Side-chain recognition between a minibinder and a DUF2267 protein

An arginine projecting from a helix marked this site on the DUF2267 domain-containing protein from Micrococcales. It stood between a cluster of charged side chains and a low stretch of surface formed by serine, glycine and valine.

Target sequence: MRSDEFLKNVTEIGGPSDPESAAGVTRTVLDNLGKQLKGGEAADLAAQLPAELQEPLHRHGSEAPLTDDVDDFLRRLADQLGEGVDPDTARTYARAVLSTVDAAVSEGEIGDLRSQLPAGFAPLFED

Starting minibinder, 63 residues: SEEREREVREFAEKIEEIFKEAAKKGDIEKLSELLEILGKLESDIYYDSLWARIARVKAELKQ

Computed backbone of the complex, before any changes:
């Protein structure tokens, strides 16, 4: 999937309608997702994404994965995005990005990814 | 590195100050300038989230 197709899908699912906002939100979500993953899994996932979206996933590869539940993940995301982004809006943005990841990557890769996350993350991969 | 992270954080704080002033004034041109600056910097979570915040306010002001 190309970068422009990825971001268009993010907007269609409920991400920001403005392309610049969609890009920033997407990269912010991917950075936070990378914090939840083992470095090898983050690298495998990144390799199936558009080149422009890969780097945020690599940032935390040498760090121990966080064990945050989905609510803590969404609060962190909302805090980072500021300016009226509450956890419900953060959930919508995270779902837009993560369901687009689901659409962009192989079934084997999405299965490996979802197995590393607490069960509460499952709805974020469904559009 | 710890020093790189501190430098990124400090610069992001300065951009955030300018962003907040520009947002109060409805200064769309300044917001666009900040996005241009951020787009030229080495990628980092602080710049990505700041980009998203600035872009959203810019889009809202243009509507």
């Amino acid at each position: 999937m190309r970068s422009d197709e990825f971001l268009k899908n993010v907007t269609e699912i409920g991400g920001p309608s403005d392309p610049e906002s969609a890009a920033g939100v997407t990269r912010t979500v991917l950075d936070n997702l990378g914090k939840q993953l083992k470095g090898g899994e983050a690298a495998d996932l990144a390799a199936q994404l558009p080149a422009e979206l890969q780097e945020p996933l690599h940032r935390h590869g040498s760090e121990a994965p966080l064990t945050d539940d989905v609510d803590d993940f969404l609060r962190r995301l909302a805090d980072q995005l500021g300016e009226g982004v509450d956890p419900d809006t953060a959930r919508t943005y995270a779902r837009a990005v993560l369901s687009t990841v689901d659409a962009a990557v192989s079934e084997g890769e999405i299965g490996d990814l979802r197995s590393q996350l607490p069960a509460g993350f499952a709805p974020l991969f469904e559009d | 590195s710890e020093e790189r992270e501190r430098e990124v954080r400090e610069f992001a704080e300065k951009i955030e100050e300018i962003f907040k002033e520009a947002a109060k004034k409805g200064d769309i041109e300044k917001l666009s300038e900040l996005l241009e600056i951020l787009g030229k910097l080495e990628s980092d979570i602080y710049y990505d989230s700041l980009w998203a915040r600035i872009a959203r306010v810019k889009a809202e002001l243009k509507q």

That arginine, target R27, met binder S43 and D48, while the binder's third helix lay across target S21, G24 and V25. All structures and all gains or losses in binding were computed predictions, untested by experiment. Each variant carried one edit to the current lead, initially the starting design.

1. The edit L35->Y placed an aromatic ring in the binder's second helix, where leucine had only grazed target E20. The variant was a poorer predicted binder and was dropped. It could not be placed reliably on the target, and so faint an original contact did not explain the loss.

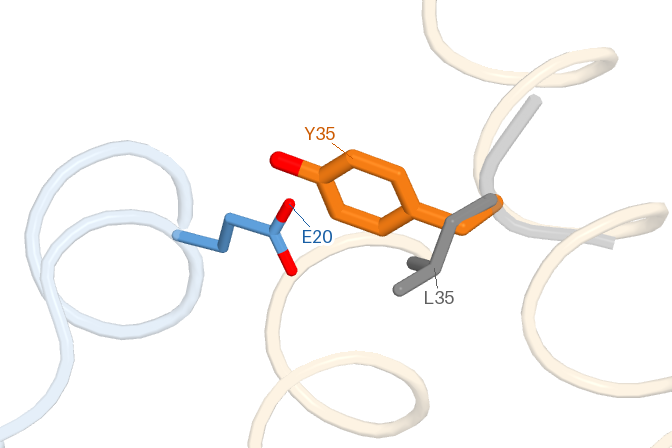
Binder edit L35->Y beside target E20, with the old side chain in gray, the new one in orange and the target in blue. These views use one predicted model apiece and draw its polar contacts as dashes; the text follows the consensus of the predictions, so the two can differ.

2. In the third helix, binder R56 made a backbone hydrogen bond with target S21, and R56->Q gave it a shorter, neutral side chain. This edit was expected to hurt, so arginine stayed. No dependable complex emerged, but a polar amide may have covered the nearby surface less well than arginine's long hydrocarbon stem.

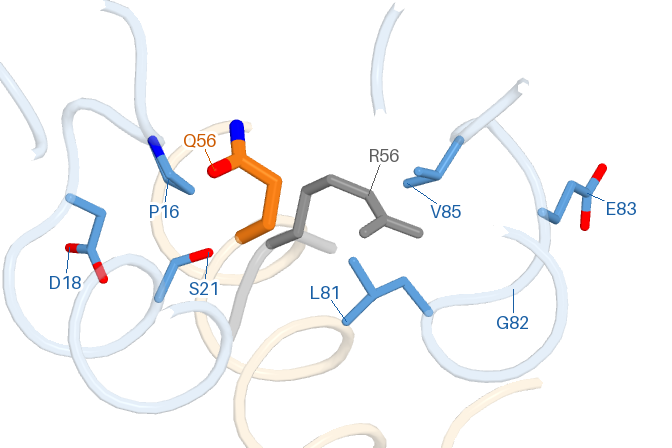
Binder edit R56->Q among target P16, S21, E83 and V85.

3. A52->S added a hydroxyl to a third-helix alanine that rested against target G24 and V25. The result was expected to be a weaker binder than the current lead. Its contacts were uncertain, although a hydroxyl in this close, nonpolar spot would probably have shed water without finding a hydrogen-bond partner.

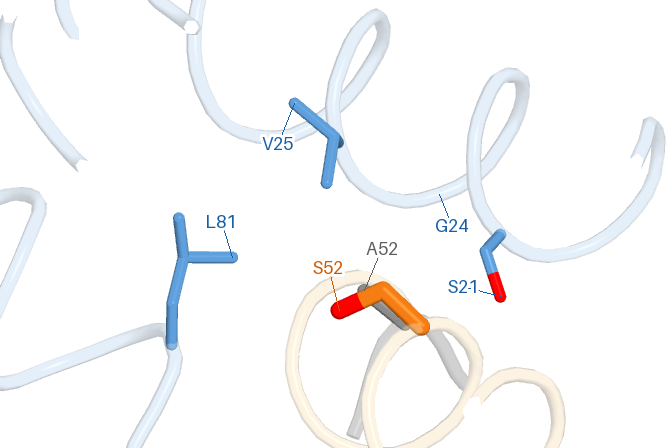
Binder edit A52->S with target S21, G24, V25 and L81.

4. Binder D44, in the loop before the third helix, had only marginal contact with target R59. D44->E kept the charge and added one methylene. The variant was a far poorer predicted binder, with no well-defined position on the target. The contacts offered no explanation, but aspartate often caps the start of a helix, a job glutamate does less well.

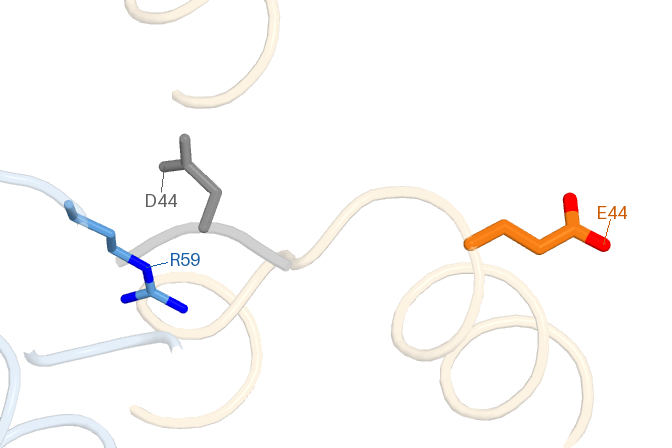
Binder edit D44->E near target R59.

5. D48->Q neutralized a third-helix residue that lay against target R27 and formed salt bridges with both R27 and R59. The edit was expected to hurt greatly. Glutamine's contacts could not be established. An amide can accept hydrogen bonds but cannot offset the charge of neighboring arginines, which probably made the carboxylate important here.

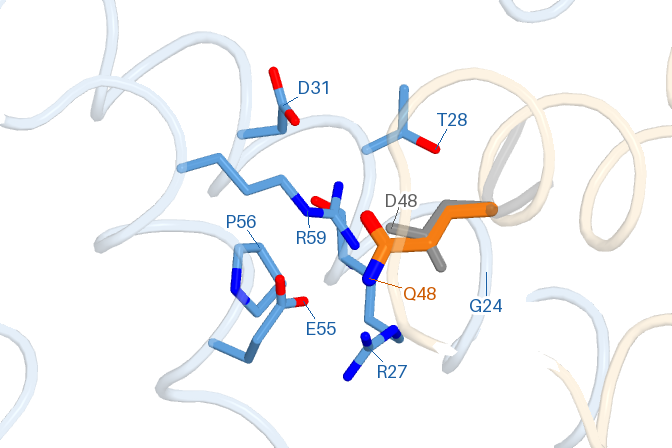
Binder edit D48->Q with target R27, T28, D31 and R59.

6. The methyl group of binder A55, in the third helix, sat against target E20 and S21. With A55->Y, the design was expected to be a much weaker binder and had no trustworthy bound arrangement. Alanine lets helices approach closely, and the likeliest reading was that tyrosine had no room between them.

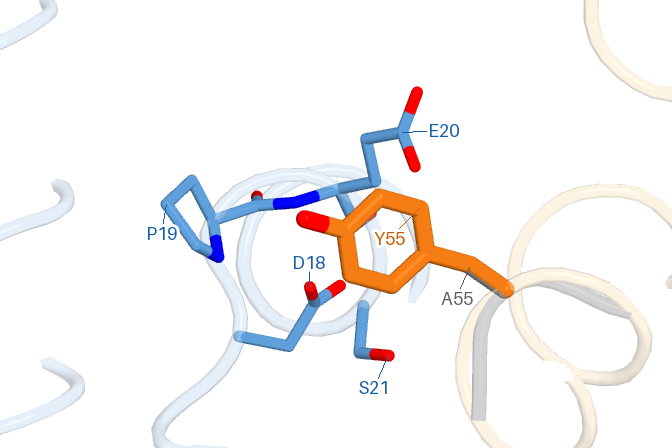
Binder edit A55->Y beside target D18, P19, E20 and S21.

7. R56->S cut back the third-helix arginine whose backbone bonded to target S21. A poorer predicted binder resulted, and its placement was unresolved. Serine has the same backbone groups as arginine, so the loss more plausibly came from leaving a small, polar side chain that could cover little of the target.

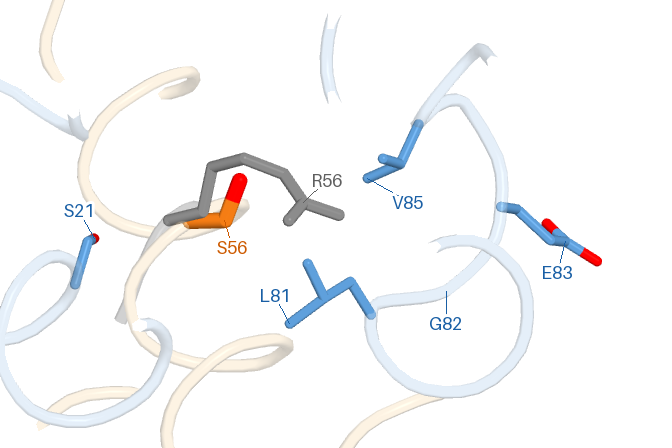
Binder edit R56->S with target S21, L81, E83 and V85.

8. Binder R53, also in the third helix, touched target L81 and E83 and formed a salt bridge with the latter. R53->L substituted a shorter, purely nonpolar group and was expected to hurt severely. No new contacts could be assigned with confidence. Leucine may have lacked the reach and the charged tip suited to the target loop following L81.

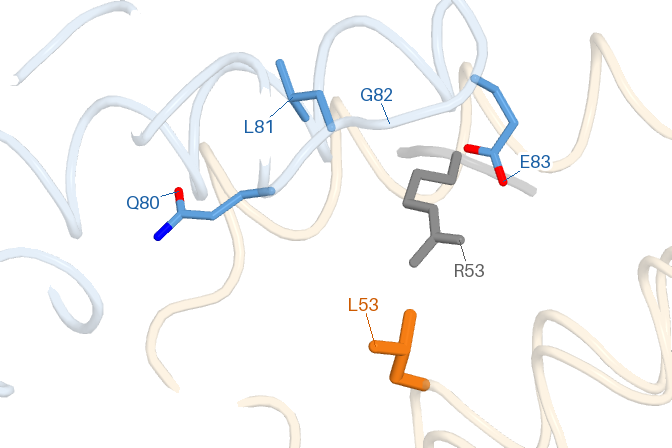
Binder edit R53->L facing target Q80, L81, G82 and E83.

9. Near the end of the third helix, K58->Y replaced a lysine that formed a salt bridge with target E20. This variant was a far poorer predicted binder than the current lead. Its docking was uncertain, but losing the charge pair was a likely cause, perhaps compounded by the ring's bulk.

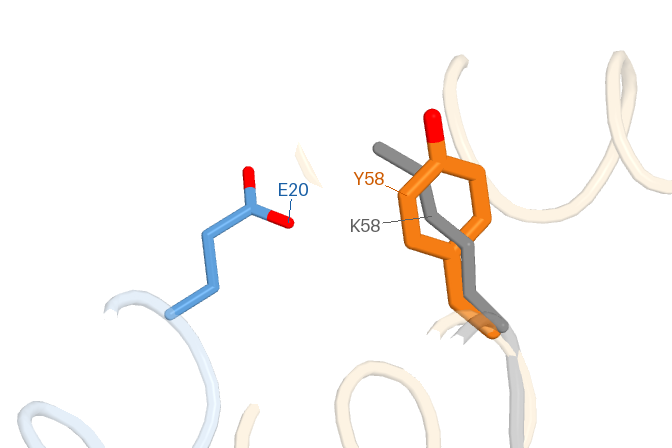
Binder edit K58->Y beside target E20.

10. R56->Y put an aromatic side chain at the third-helix position that shared a backbone hydrogen bond with target S21. The design was expected to be a much weaker binder, and the model settled on no reliable complex. A broad, rigid ring may have been unable to fit a space that flexible arginine could bend through.

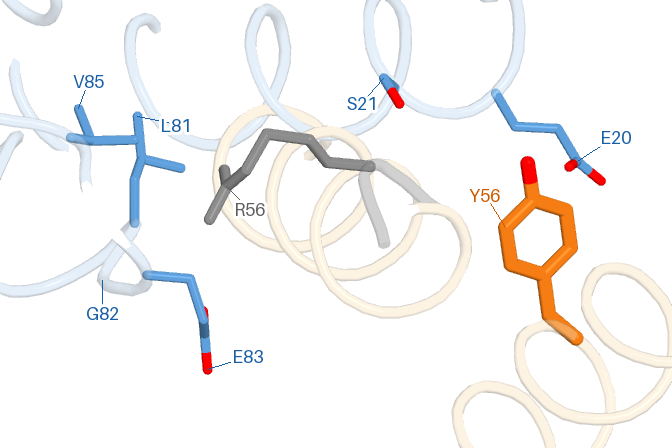
Binder edit R56->Y among target E20, S21, L81 and V85.

11. R53->H set an imidazole ring where the binder's arginine had leaned on target L81 and paired with E83. The edit was expected to hurt badly and left the binding geometry in doubt. Histidine is polar, but short and mostly uncharged at neutral pH, so it may have shared leucine's shortcomings.

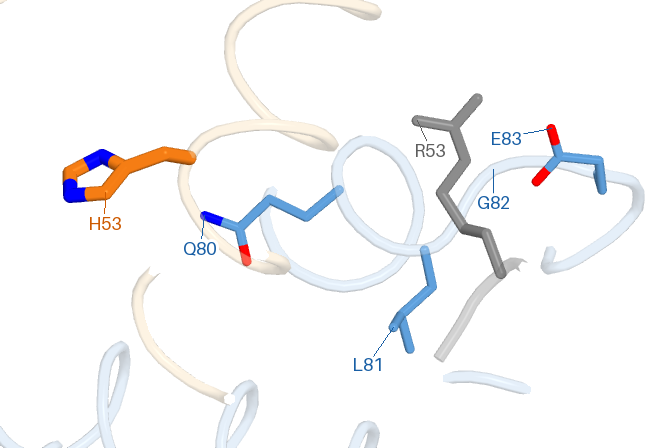
Binder edit R53->H with target Q80, L81, G82 and E83.

12. Early in the third helix, binder S49 made a backbone hydrogen bond with target T28 and touched Q80. S49->D introduced a negative charge there and gave a far poorer predicted binder. Without a credible complex the cause remained open, though a partly buried carboxylate lacking a positive partner would have been costly.

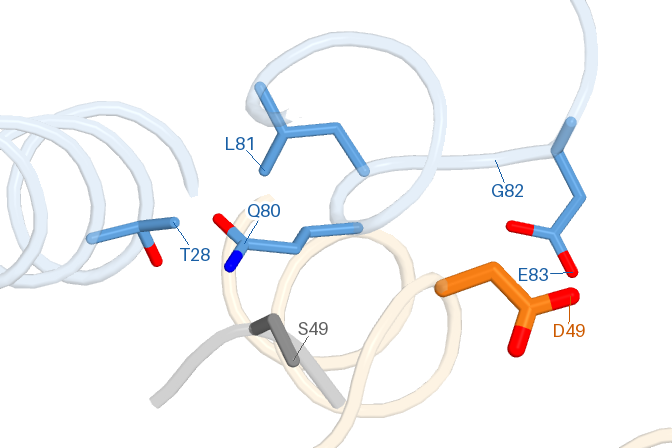
Binder edit S49->D near target T28, Q80 and L81.

13. L35->Q brought a polar amide to the second-helix position at the fringe of target E20. The variant was expected to be a weaker binder, and its contacts could not be read reliably. Since tyrosine had also been unfavorable, leucine may have served mainly to support the binder's own fold.

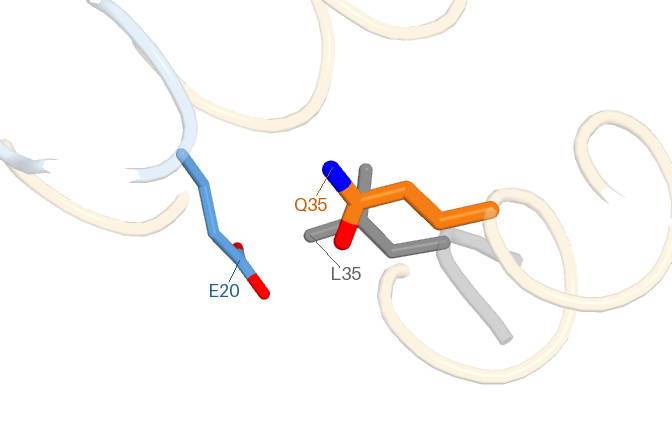
Binder edit L35->Q beside target E20.

14. From the binder's first helix, F19 reached target E83, and F19->K exchanged its ring for a positive side chain. The edit was expected to hurt, leaving the starting design as the current lead. No convincing arrangement showed lysine pairing with E83. Any attraction may have been outweighed by the loss of aromatic packing.

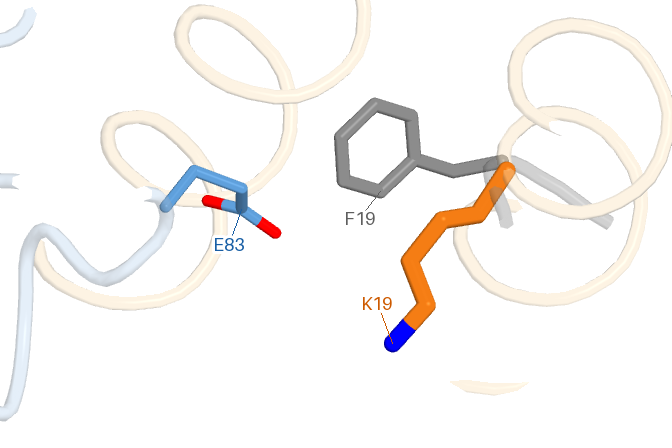
Binder edit F19->K near target E83.

15. At the start of the third helix, I45->E put a carboxylate where isoleucine had contacted target T28 and D31. The variant was a far better predicted binder and became the current lead. E45 formed a salt bridge with target K35, which apparently outweighed its closeness to the like charge of D31. Elsewhere, binder A55 gained a backbone hydrogen bond with target S21 while binder S49 lost its bond with T28, suggesting that the helix had resettled.

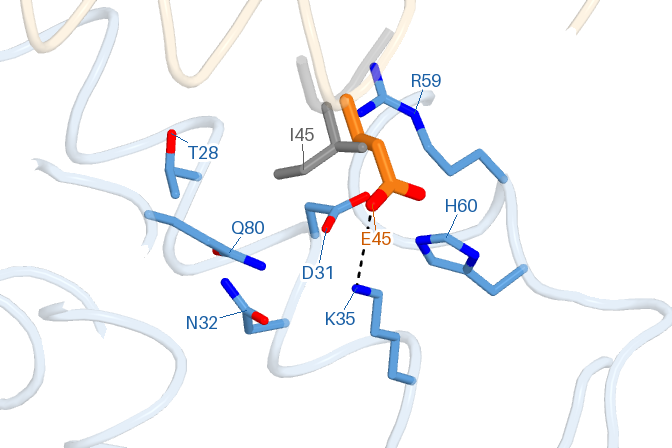
Binder edit I45->E with target T28, D31, K35 and R59.

16. In the current lead, now carrying E45, binder R53 lay along target L81 and G82. Shortening it by R53->S was expected to hurt greatly, and arginine was retained. The serine variant had no secure placement. Because R53 mattered even without a modelled salt bridge to E83, its reach across this surface probably explained the substitutions better than that charge pair alone.

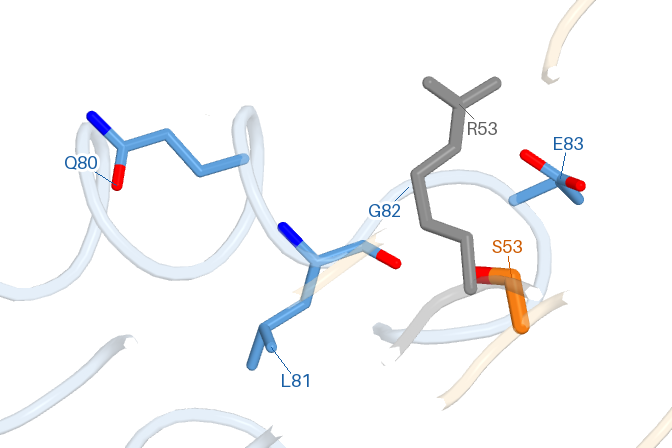
Binder edit R53->S facing target Q80, L81, G82 and E83.

17. R56->L replaced a third-helix arginine that, in the current lead, touched target V85 and hydrogen-bonded to the backbone of E83, besides making its backbone bond with S21. The edit was expected to help and was carried forward. Leucine kept the S21 bond and nestled against target P16, S21 and V25. Binder R53 gained contact with target Q80, while binder S49 and A59 lost touch with Q80 and D18, respectively. A medium-sized aliphatic group seemed to suit this largely nonpolar patch better than polar glutamine, small serine or bulky tyrosine.

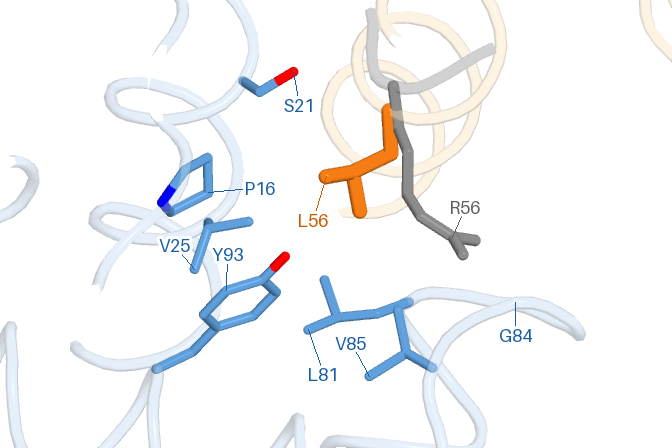
Binder edit R56->L among target P16, S21, V25 and V85.

18. Binder E45 paired with target K35, touched R59 and sat near the negative D31. E45->V removed both the attraction and the repulsion. The variant was expected to be a weaker binder, so glutamate stayed. Valine still contacted D31 and R59 but, like isoleucine, could form no salt bridge, supporting the inference that pairing with K35 was worth the nearby like charge.

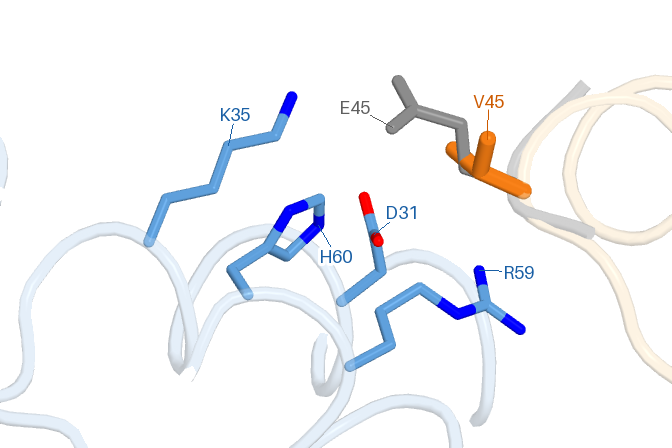
Binder edit E45->V with target D31, K35, R59 and H60.

The best design overall was variant 17, which combined I45->E and R56->L. It was a far better predicted binder than the starting design, and its interface was modelled with confidence.

Final sequence: SEEREREVREFAEKIEEIFKEAAKKGDIEKLSELLEILGKLESDEYYDSLWARIALVKAELKQ

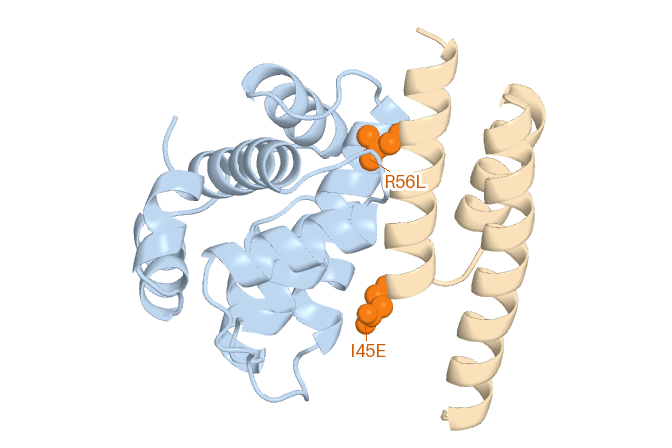
The whole final complex, with the target in pale blue, the binder in pale orange and the side chains that differ from the start as orange spheres.

The predictions favored a binder helix with complementary charges at both ends: E45 for target K35, D48 for target R27 and R59, and K58 for target E20. Between them, they favored alanine at binder positions 52 and 55, where the helices came close, a long arginine at 53 across target Q80 to G82, and leucine at 56 against target P16, S21 and V25. Binder S43 hydrogen-bonded to target R27, E55 and R59, and binder W51 to the backbone of target E20, although neither position was varied.

The predictions argued against removing the binder's charges at 45, 48 or 58, shortening R53, or adding a hydroxyl at 52, a carboxylate at 49 or an aromatic ring at 55 or 56. They also favored keeping binder F19, L35 and D44, which touched little of the target but may have held the binding helix in shape.